The target is a DUF29 domain-containing protein from Cyanophyceae.

Target sequence: DLDNLDLDNLIEELESLGRNDLNKVRSLLRQIIIHILLLEYCQEEHDRNYRHWQGEIIAFRDDLNNSLTNTLKNKLVQELAHIYNVAVKVVVQKTGLASNLFPDNCPYSLEQLFDDNWYPQK

Starting nanobody, numbered sequentially along the chain: EVQLVESGGGLVQAGGSLRLSCVASGIIFENNTMAWYRQPPGNERDWVATIFEKHTGYADSVKGRFTVSRDNAKNTLYLQMNSLEPEDTATYYCWDEDNDIWGQGTLVTVSS

Predicted complex (target, then binder):
Amino acid sequence: DLDNLDLDNLIEELESLGRNDLNKVRSLLRQIIIHILLLEYCQEEHDRNYRHWQGEIIAFRDDLNNSLTNTLKNKLVQELAHIYNVAVKVVVQKTGLASNLFPDNCPYSLEQLFDDNWYPQK
Amino acid sequence: EVQLVESGGGLVQAGGSLRLSCVASGIIFENNTMAWYRQPPGNERDWVATIFEKHTGYADSVKGRFTVSRDNAKNTLYLQMNSLEPEDTATYYCWDEDNDIWGQGTLVTVSS
């Protein structure tokens, strides 16, 4: 019902919104991975940090699950390795731990990362 | 091309306040995780604060004194620094975590 000019403008707006949504879910997944890595690898912090990091993961998972679509999930499947690699960089920057302590490949499945009830041992 | 430009640094007396700005260009700023780091003279770069949407985090050494915020309409990240101490002297950098891009830094000197 729109002419070609109006349709082109609408398509560009929709494409911009889609890029925004993807950036949001990428960032949320990265934050979940960062905090999961902190829980698993930063044992020197006491129980207070553990509860704090779990609380952040709960909030990030809630936001992520409310934002996901099947299309966005498929894109995250494709991008998980990259998102994990960036997450390791962030943890190294925050903690000063040696980067070689972390697996080269993401050791977590998306099913685990999305699961409100799953946390790494210790 | 993503660029981050910090400003607002300078010389301030202990107990004083400064507000740093970091203007981003070339990105959709709204959904990025942004952070402030600082590098004291002769030392390693230390995390200061992170912001993503409504979520913020702070290093213990600045908690209660520094506040990170953002204005998405202006593509600008802020760091409000209150009750400054000489140990806060450093070059402050903003970091776009999503794109792994750093700004050039702005020097903050806190005198006794």

Every structure and change in binding described here is a computed prediction, not a measurement.

## Step 1: His55Phe

The first replacement is His55Phe, in the binder's CDR2 loop. The starting design has no reliable pose, so the histidine's contacts are unknown. Predicted binding stays about the same. The variant cannot be placed with confidence either, and the starting design remains the current lead.

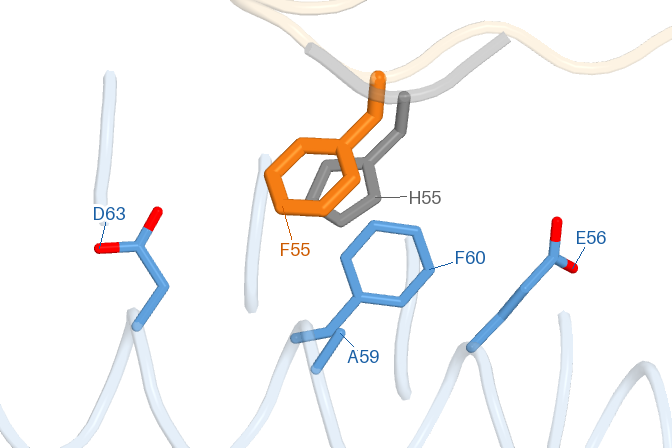
His55Phe, with the old side chain in gray, the new one in orange, and target Glu56, Ala59, Phe60 and Asp63 in blue. In every panel, a dashed line is a polar contact in that particular model; the discussion ignores those that don't recur across predictions.

## Step 2: Glu53Leu

Glu53Leu removes a negative charge from CDR2, again with no known contacts. The variant scores above the start and becomes the current lead. A pose emerges in which Leu53 just grazes target Leu28 and Asp63. A glutamate may have been unwelcome so near a hydrophobic side chain and another acid.

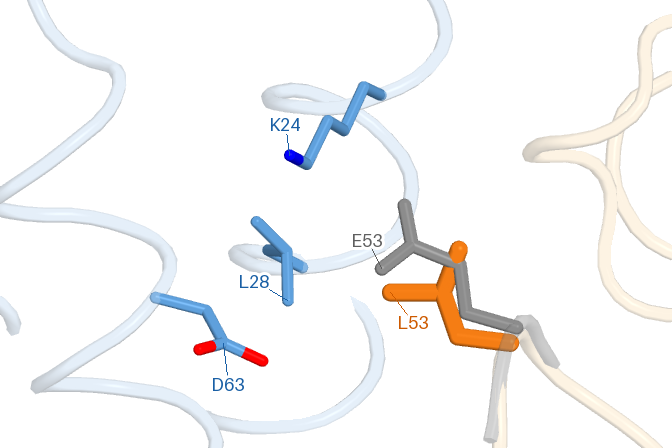
Glu53Leu with target Lys24, Leu28 and Asp63.

## Step 3: Phe52Leu

Phe52Leu shrinks a CDR2 side chain that rests against target Ser27, Leu28, Gln31 and Phe60. It is predicted to strengthen binding greatly, and is kept.

Leu52 still meets Ser27 and Leu28, while binder Leu53 settles against target Lys24 and Leu28, and binder His55 against target Ala59. The smaller residue probably lets the loop seat more closely, outweighing lost polar links to target Asn20 and Arg30.

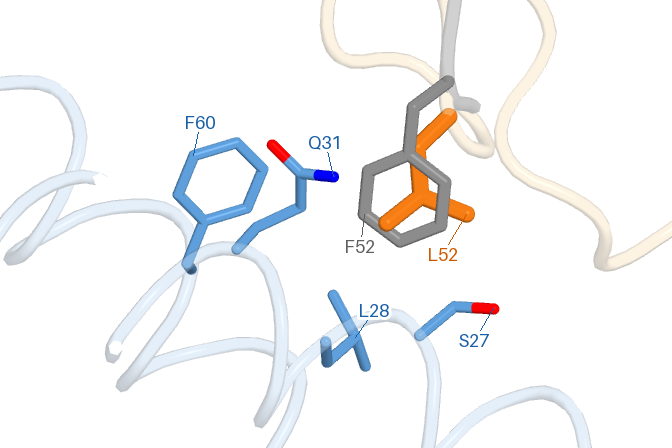
Phe52Leu with target Ser27, Leu28, Gln31 and Phe60.

## Step 4: Leu52Met and His55Asn

Leu52Met and His55Asn arrive together. Leu52 lies against target Ser27 and Leu28, while His55 covers target Ala59 and Phe60 and hydrogen-bonds to Asp63. The pair scores far below the current lead and is dropped. No dependable pose remains, so contacts cannot show which replacement is responsible.

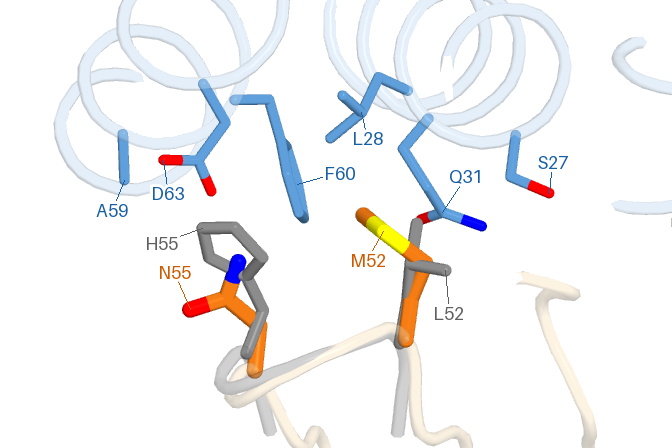
Leu52Met and His55Asn with target Ser27, Leu28, Ala59, Phe60 and Asp63.

## Step 5: Leu52Val

Leu52Val shortens the side chain touching target Ser27 and Leu28. The variant is expected to be a weaker binder, so leucine stays. Val52 meets target Gln31 and Phe60 instead, and the polar links lost in step 3 return without making up the difference. Leucine seems to fit this spot better than either a bulky ring or a short branch.

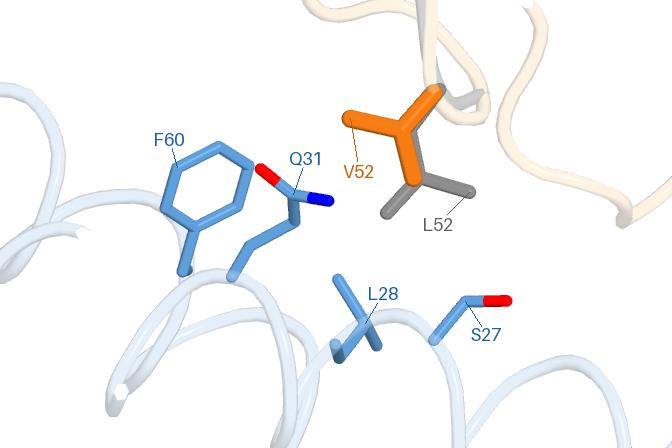
Leu52Val with target Ser27, Leu28, Gln31 and Phe60.

## Step 6: Ile28Asp and Asp98Asn

Ile28Asp changes a CDR1 residue that only brushes target Asn20 and Asn23. Asp98Asn neutralizes a CDR3 residue that hydrogen-bonds to target Ser27 and forms a salt bridge with Arg30. Together they are predicted to strengthen binding, and both carry forward.

Asp28 touches Asn20 and hydrogen-bonds to Asn23. Asn98 hydrogen-bonds to Asn23, Ser27 and Arg30, and binder Glu97 takes over the salt bridge. Both new residues plausibly suit this polar patch, though their contributions cannot be separated.

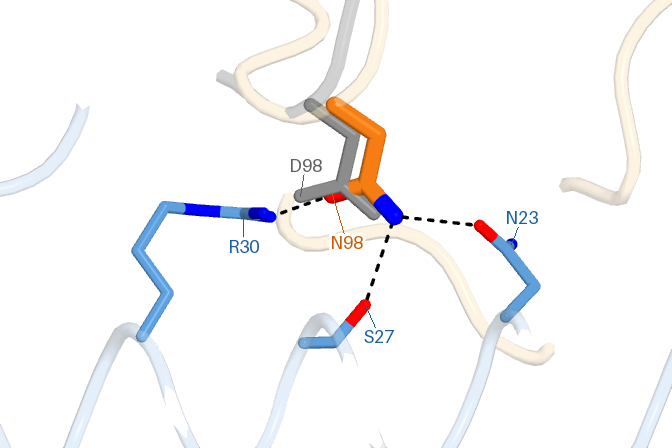
Asp98Asn with target Asn23, Ser27 and Arg30.

## Step 7: Thr50Asp and Glu97Asp

Next come Thr50Asp in CDR2 and Glu97Asp in CDR3. Thr50 has no lasting contact, whereas Glu97 pairs with target Arg30, touches Val90 and hydrogen-bonds to Gln31. The variant scores above the current lead and takes its place.

Asp50 forms a salt bridge with target Lys94. Asp97 keeps the bridge to Arg30, adds a backbone hydrogen bond with it, and hydrogen-bonds to target Ser27. Binder Trp95 also reaches target Val86. The gain could reflect the new charge pair, a closer fit around the shorter acid, or both.

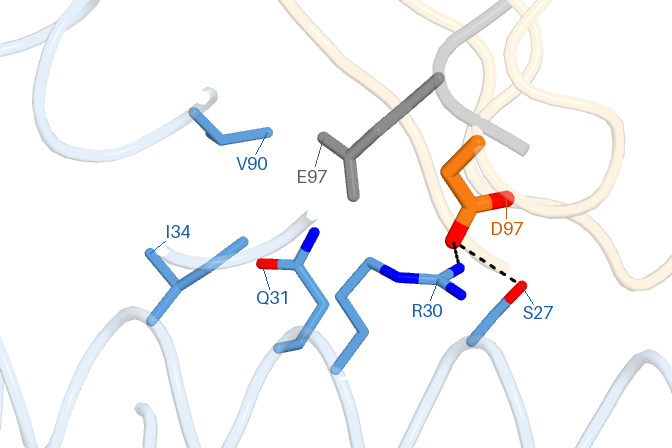
Glu97Asp with target Ser27, Arg30, Gln31, Ile34 and Val90.

## Step 8: Asp97Arg

Asp97Arg reverses the charge facing target Ser27 and Arg30. The result is expected to be a much weaker binder and is discarded. Arg97 lies along target Arg30, Ile34 and Val90 and hydrogen-bonds to Gln31, but the salt bridge is gone and its charge sits near target Lys94. Extra packing apparently cannot pay for a positive charge among positive neighbors.

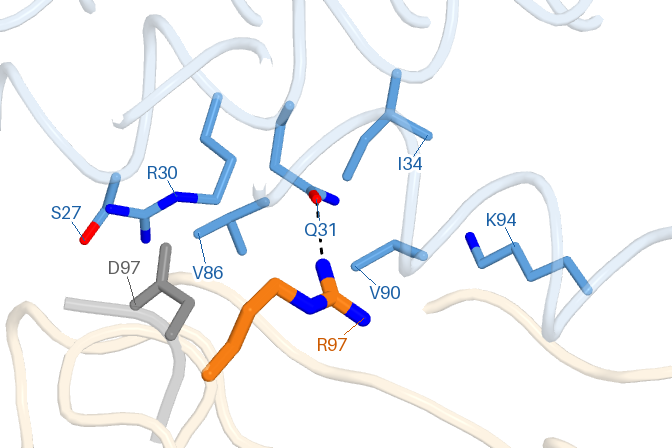
Asp97Arg with target Ser27, Arg30, Gln31, Ile34, Val90 and Lys94.

## Step 9: Asp100Ser

Asp100Ser replaces the CDR3 acid paired with target Lys89. This is predicted to weaken binding, so aspartate stays. Ser100 merely skims target Val86, and binder Trp95 loses its packing against target Val86 and Val90. The salt bridge may help hold that part of the loop in place.

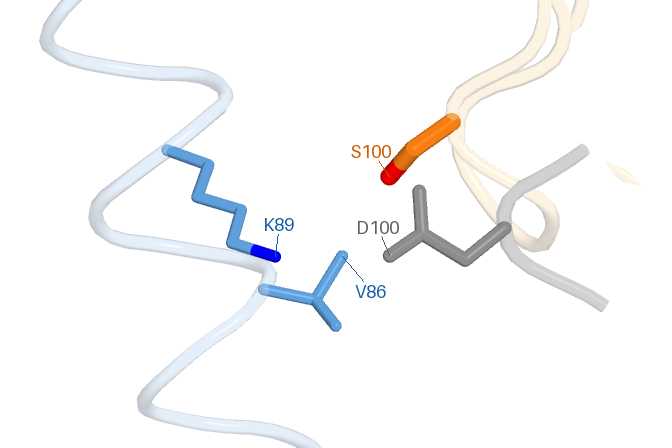
Asp100Ser with target Val86 and Lys89.

## Step 10: Asn31Leu and Lys54Val

Asn31Leu in CDR1 accompanies Lys54Val in CDR2. Asn31 hydrogen-bonds to the backbone of target Asn20 and touches Asn23 and Lys24, while Lys54 forms a salt bridge with target Asp63. The variant scores below the current lead and is set aside.

Leu31 rests on Asn20 and Lys24, and Val54 finds no consistent partner. Losing either polar interaction could explain the decline.

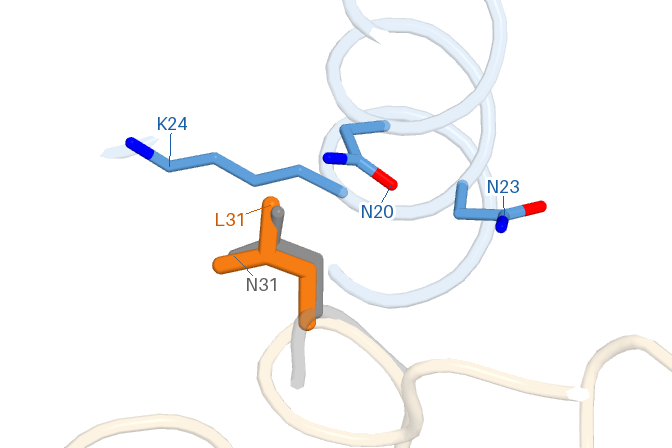
Asn31Leu with target Asn20, Asn23 and Lys24.

## Step 11: Thr33Ile and Asp97His

This step combines Thr33Ile in CDR1 with Asp97His. Thr33 makes a backbone hydrogen bond with target Ser27, and Asp97 engages both Ser27 and Arg30. Predicted binding weakens, and neither is kept.

Ile33 sits against target Ser27, Arg30 and Gln31, His97 touches only target Val90, and binder Tyr37 loses its hydrogen bond to target Gln93. Giving up the acid is a likely cost, as in step 8, though the isoleucine may contribute.

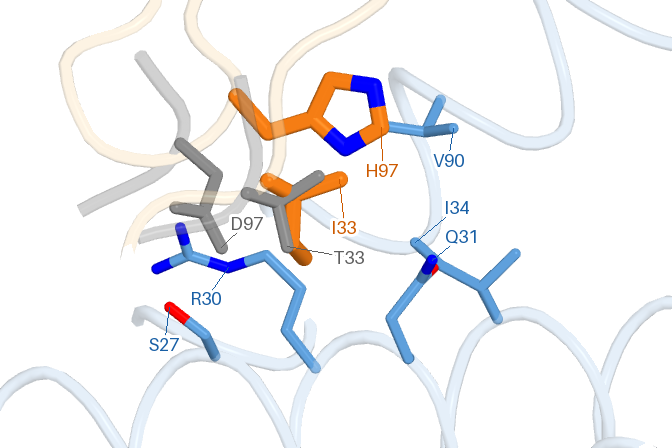
Asp97His and Thr33Ile with target Ser27, Arg30, Gln31, Ile34 and Val90.

## Step 12: Asp50Pro and Leu53Tyr

Asp50Pro and Leu53Tyr both alter CDR2, where Asp50 pairs with target Lys94 and Leu53 leans on target Lys24 and Leu28. They are predicted to weaken binding sharply, and the current lead stands. With no trustworthy pose, the cause is uncertain: proline removes a charge and may distort the backbone, while tyrosine may be too bulky.

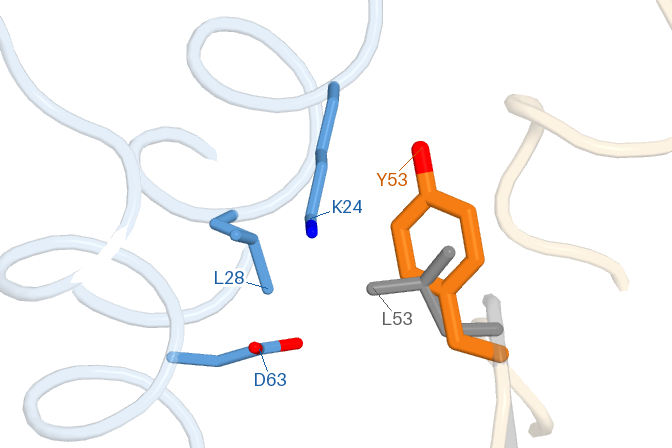
Leu53Tyr with target Lys24, Leu28 and Asp63.

## Step 13: Asn31His and His55Tyr

Asn31His and His55Tyr enlarge both side chains. Asn31 contacts target Asn20, Asn23 and Lys24, and His55 contacts target Ala59, Phe60 and Asp63. The pair scores below the current lead and is dropped.

Tyr55 preserves the histidine's contacts, including the hydrogen bond to Asp63, but His31 retains only Lys24. That points toward position 31, although it is never changed alone.

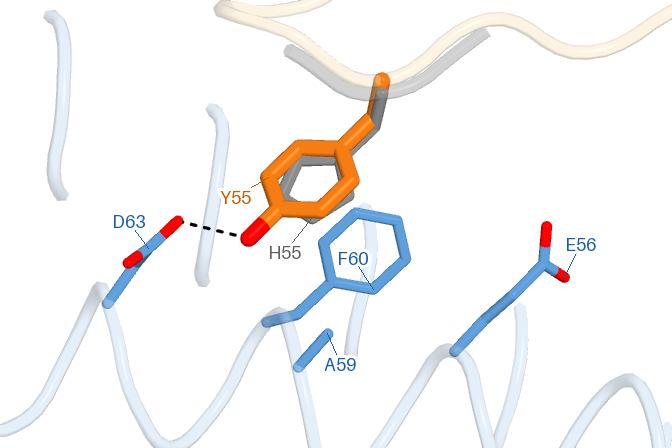
His55Tyr with target Glu56, Ala59, Phe60 and Asp63.

## Step 14: Lys54Tyr

Lys54Tyr replaces the lysine paired with target Asp63. Predicted binding is essentially unchanged, and the current lead keeps lysine. Tyr54 lies against Asp63 and hydrogen-bonds to it, which seems a fair trade for the salt bridge.

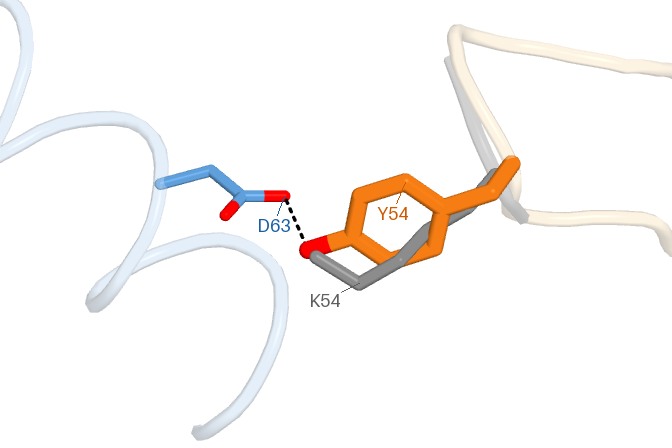
Lys54Tyr with target Asp63.

## Step 15: Asp50Tyr

Asp50Tyr puts an aromatic ring in place of the acid paired with target Lys94. The variant is expected to be a weaker binder and is not adopted. Tyr50 reaches target Phe60, but the salt bridge disappears, as does binder Asp97's backbone hydrogen bond with target Arg30. Charge pairing appears more useful here than aromatic packing.

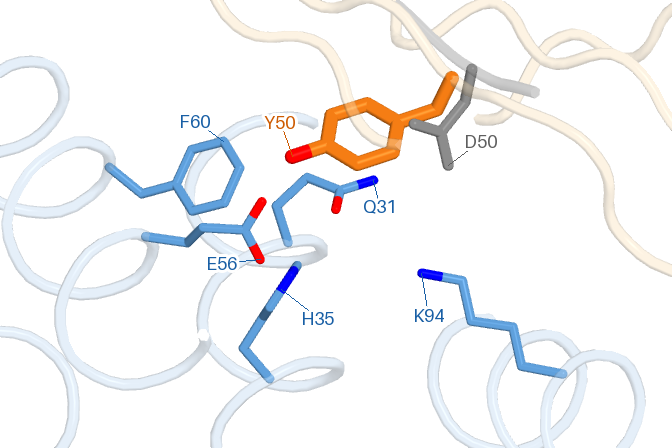
Asp50Tyr with target Gln31, His35, Glu56, Phe60 and Lys94.

## Step 16: Asp28Gln and Leu52Lys

Asp28Gln is paired with Leu52Lys. In the current lead, Asp28 hydrogen-bonds to target Asn20, and Leu52 nestles among target Ser27, Leu28 and Phe60. The variant scores far below that design and is rejected. It cannot be placed reliably. Burying a lysine among hydrophobic residues is a plausible cause, though the glutamine may also matter.

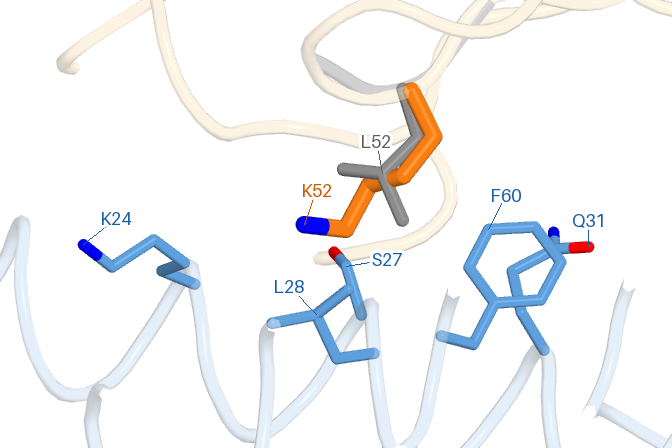
Leu52Lys, laid onto the earlier design's pose, with target Lys24, Ser27, Leu28, Gln31 and Phe60.

## Step 17: Asn32Phe

Asn32Phe adds a ring at a CDR1 position in only light contact with target Asn23 and Ser27. It is predicted to weaken binding, so asparagine stays. Phe32 presses against Asn23, binder Asn31 loses its packing there, and binder Asn98 rearranges its contacts with target Asn23 and Arg26. These mixed gains and losses do not clearly explain the result.

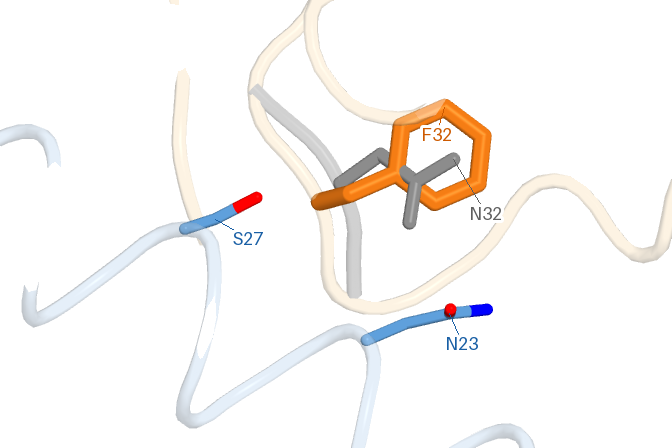
Asn32Phe with target Asn23 and Ser27.

## What the predictions favor

The best design overall comes from step 7 and is expected to be a far stronger binder than the start, with a confidently modeled interface. It carries Ile28Asp, Thr50Asp, Phe52Leu, Glu53Leu, Glu97Asp and Asp98Asn.

Final sequence: EVQLVESGGGLVQAGGSLRLSCVASGIDFENNTMAWYRQPPGNERDWVADILLKHTGYADSVKGRFTVSRDNAKNTLYLQMNSLEPEDTATYYCWDDNNDIWGQGTLVTVSS

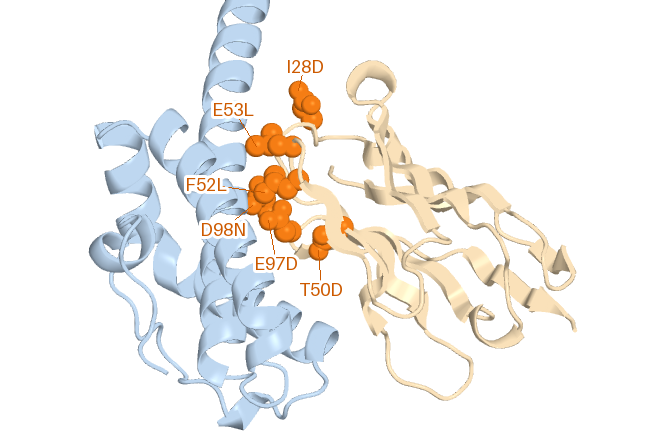
The final complex, with the target in pale blue, the binder in pale orange, and side chains that differ from the start as orange spheres.

Against this helical surface, the predictions favor acids at binder positions 50, 97 and 100, facing target Lys94, Arg30 and Lys89 respectively. They also favor leucines at 52 and 53 around target Leu28. Nearby, binder His55 covers target Ala59 and Phe60, and position 54 accepts either lysine or tyrosine as a partner for target Asp63.

Small polar residues at binder positions 28, 31, 33 and 98 appear to suit target Asn20, Asn23 and Ser27, though that evidence comes from paired replacements. Binder Tyr37, Trp47 and Trp95, never varied, complete the modeled interface along the target's Val86 to Lys94 stretch.

The predictions argue against removing the acids that pair with the target's positive charges, and especially against arginine at 97. They also disfavor phenylalanine or valine at 52, a bulky ring at 32, and trading polar bonds for hydrophobic contact alone.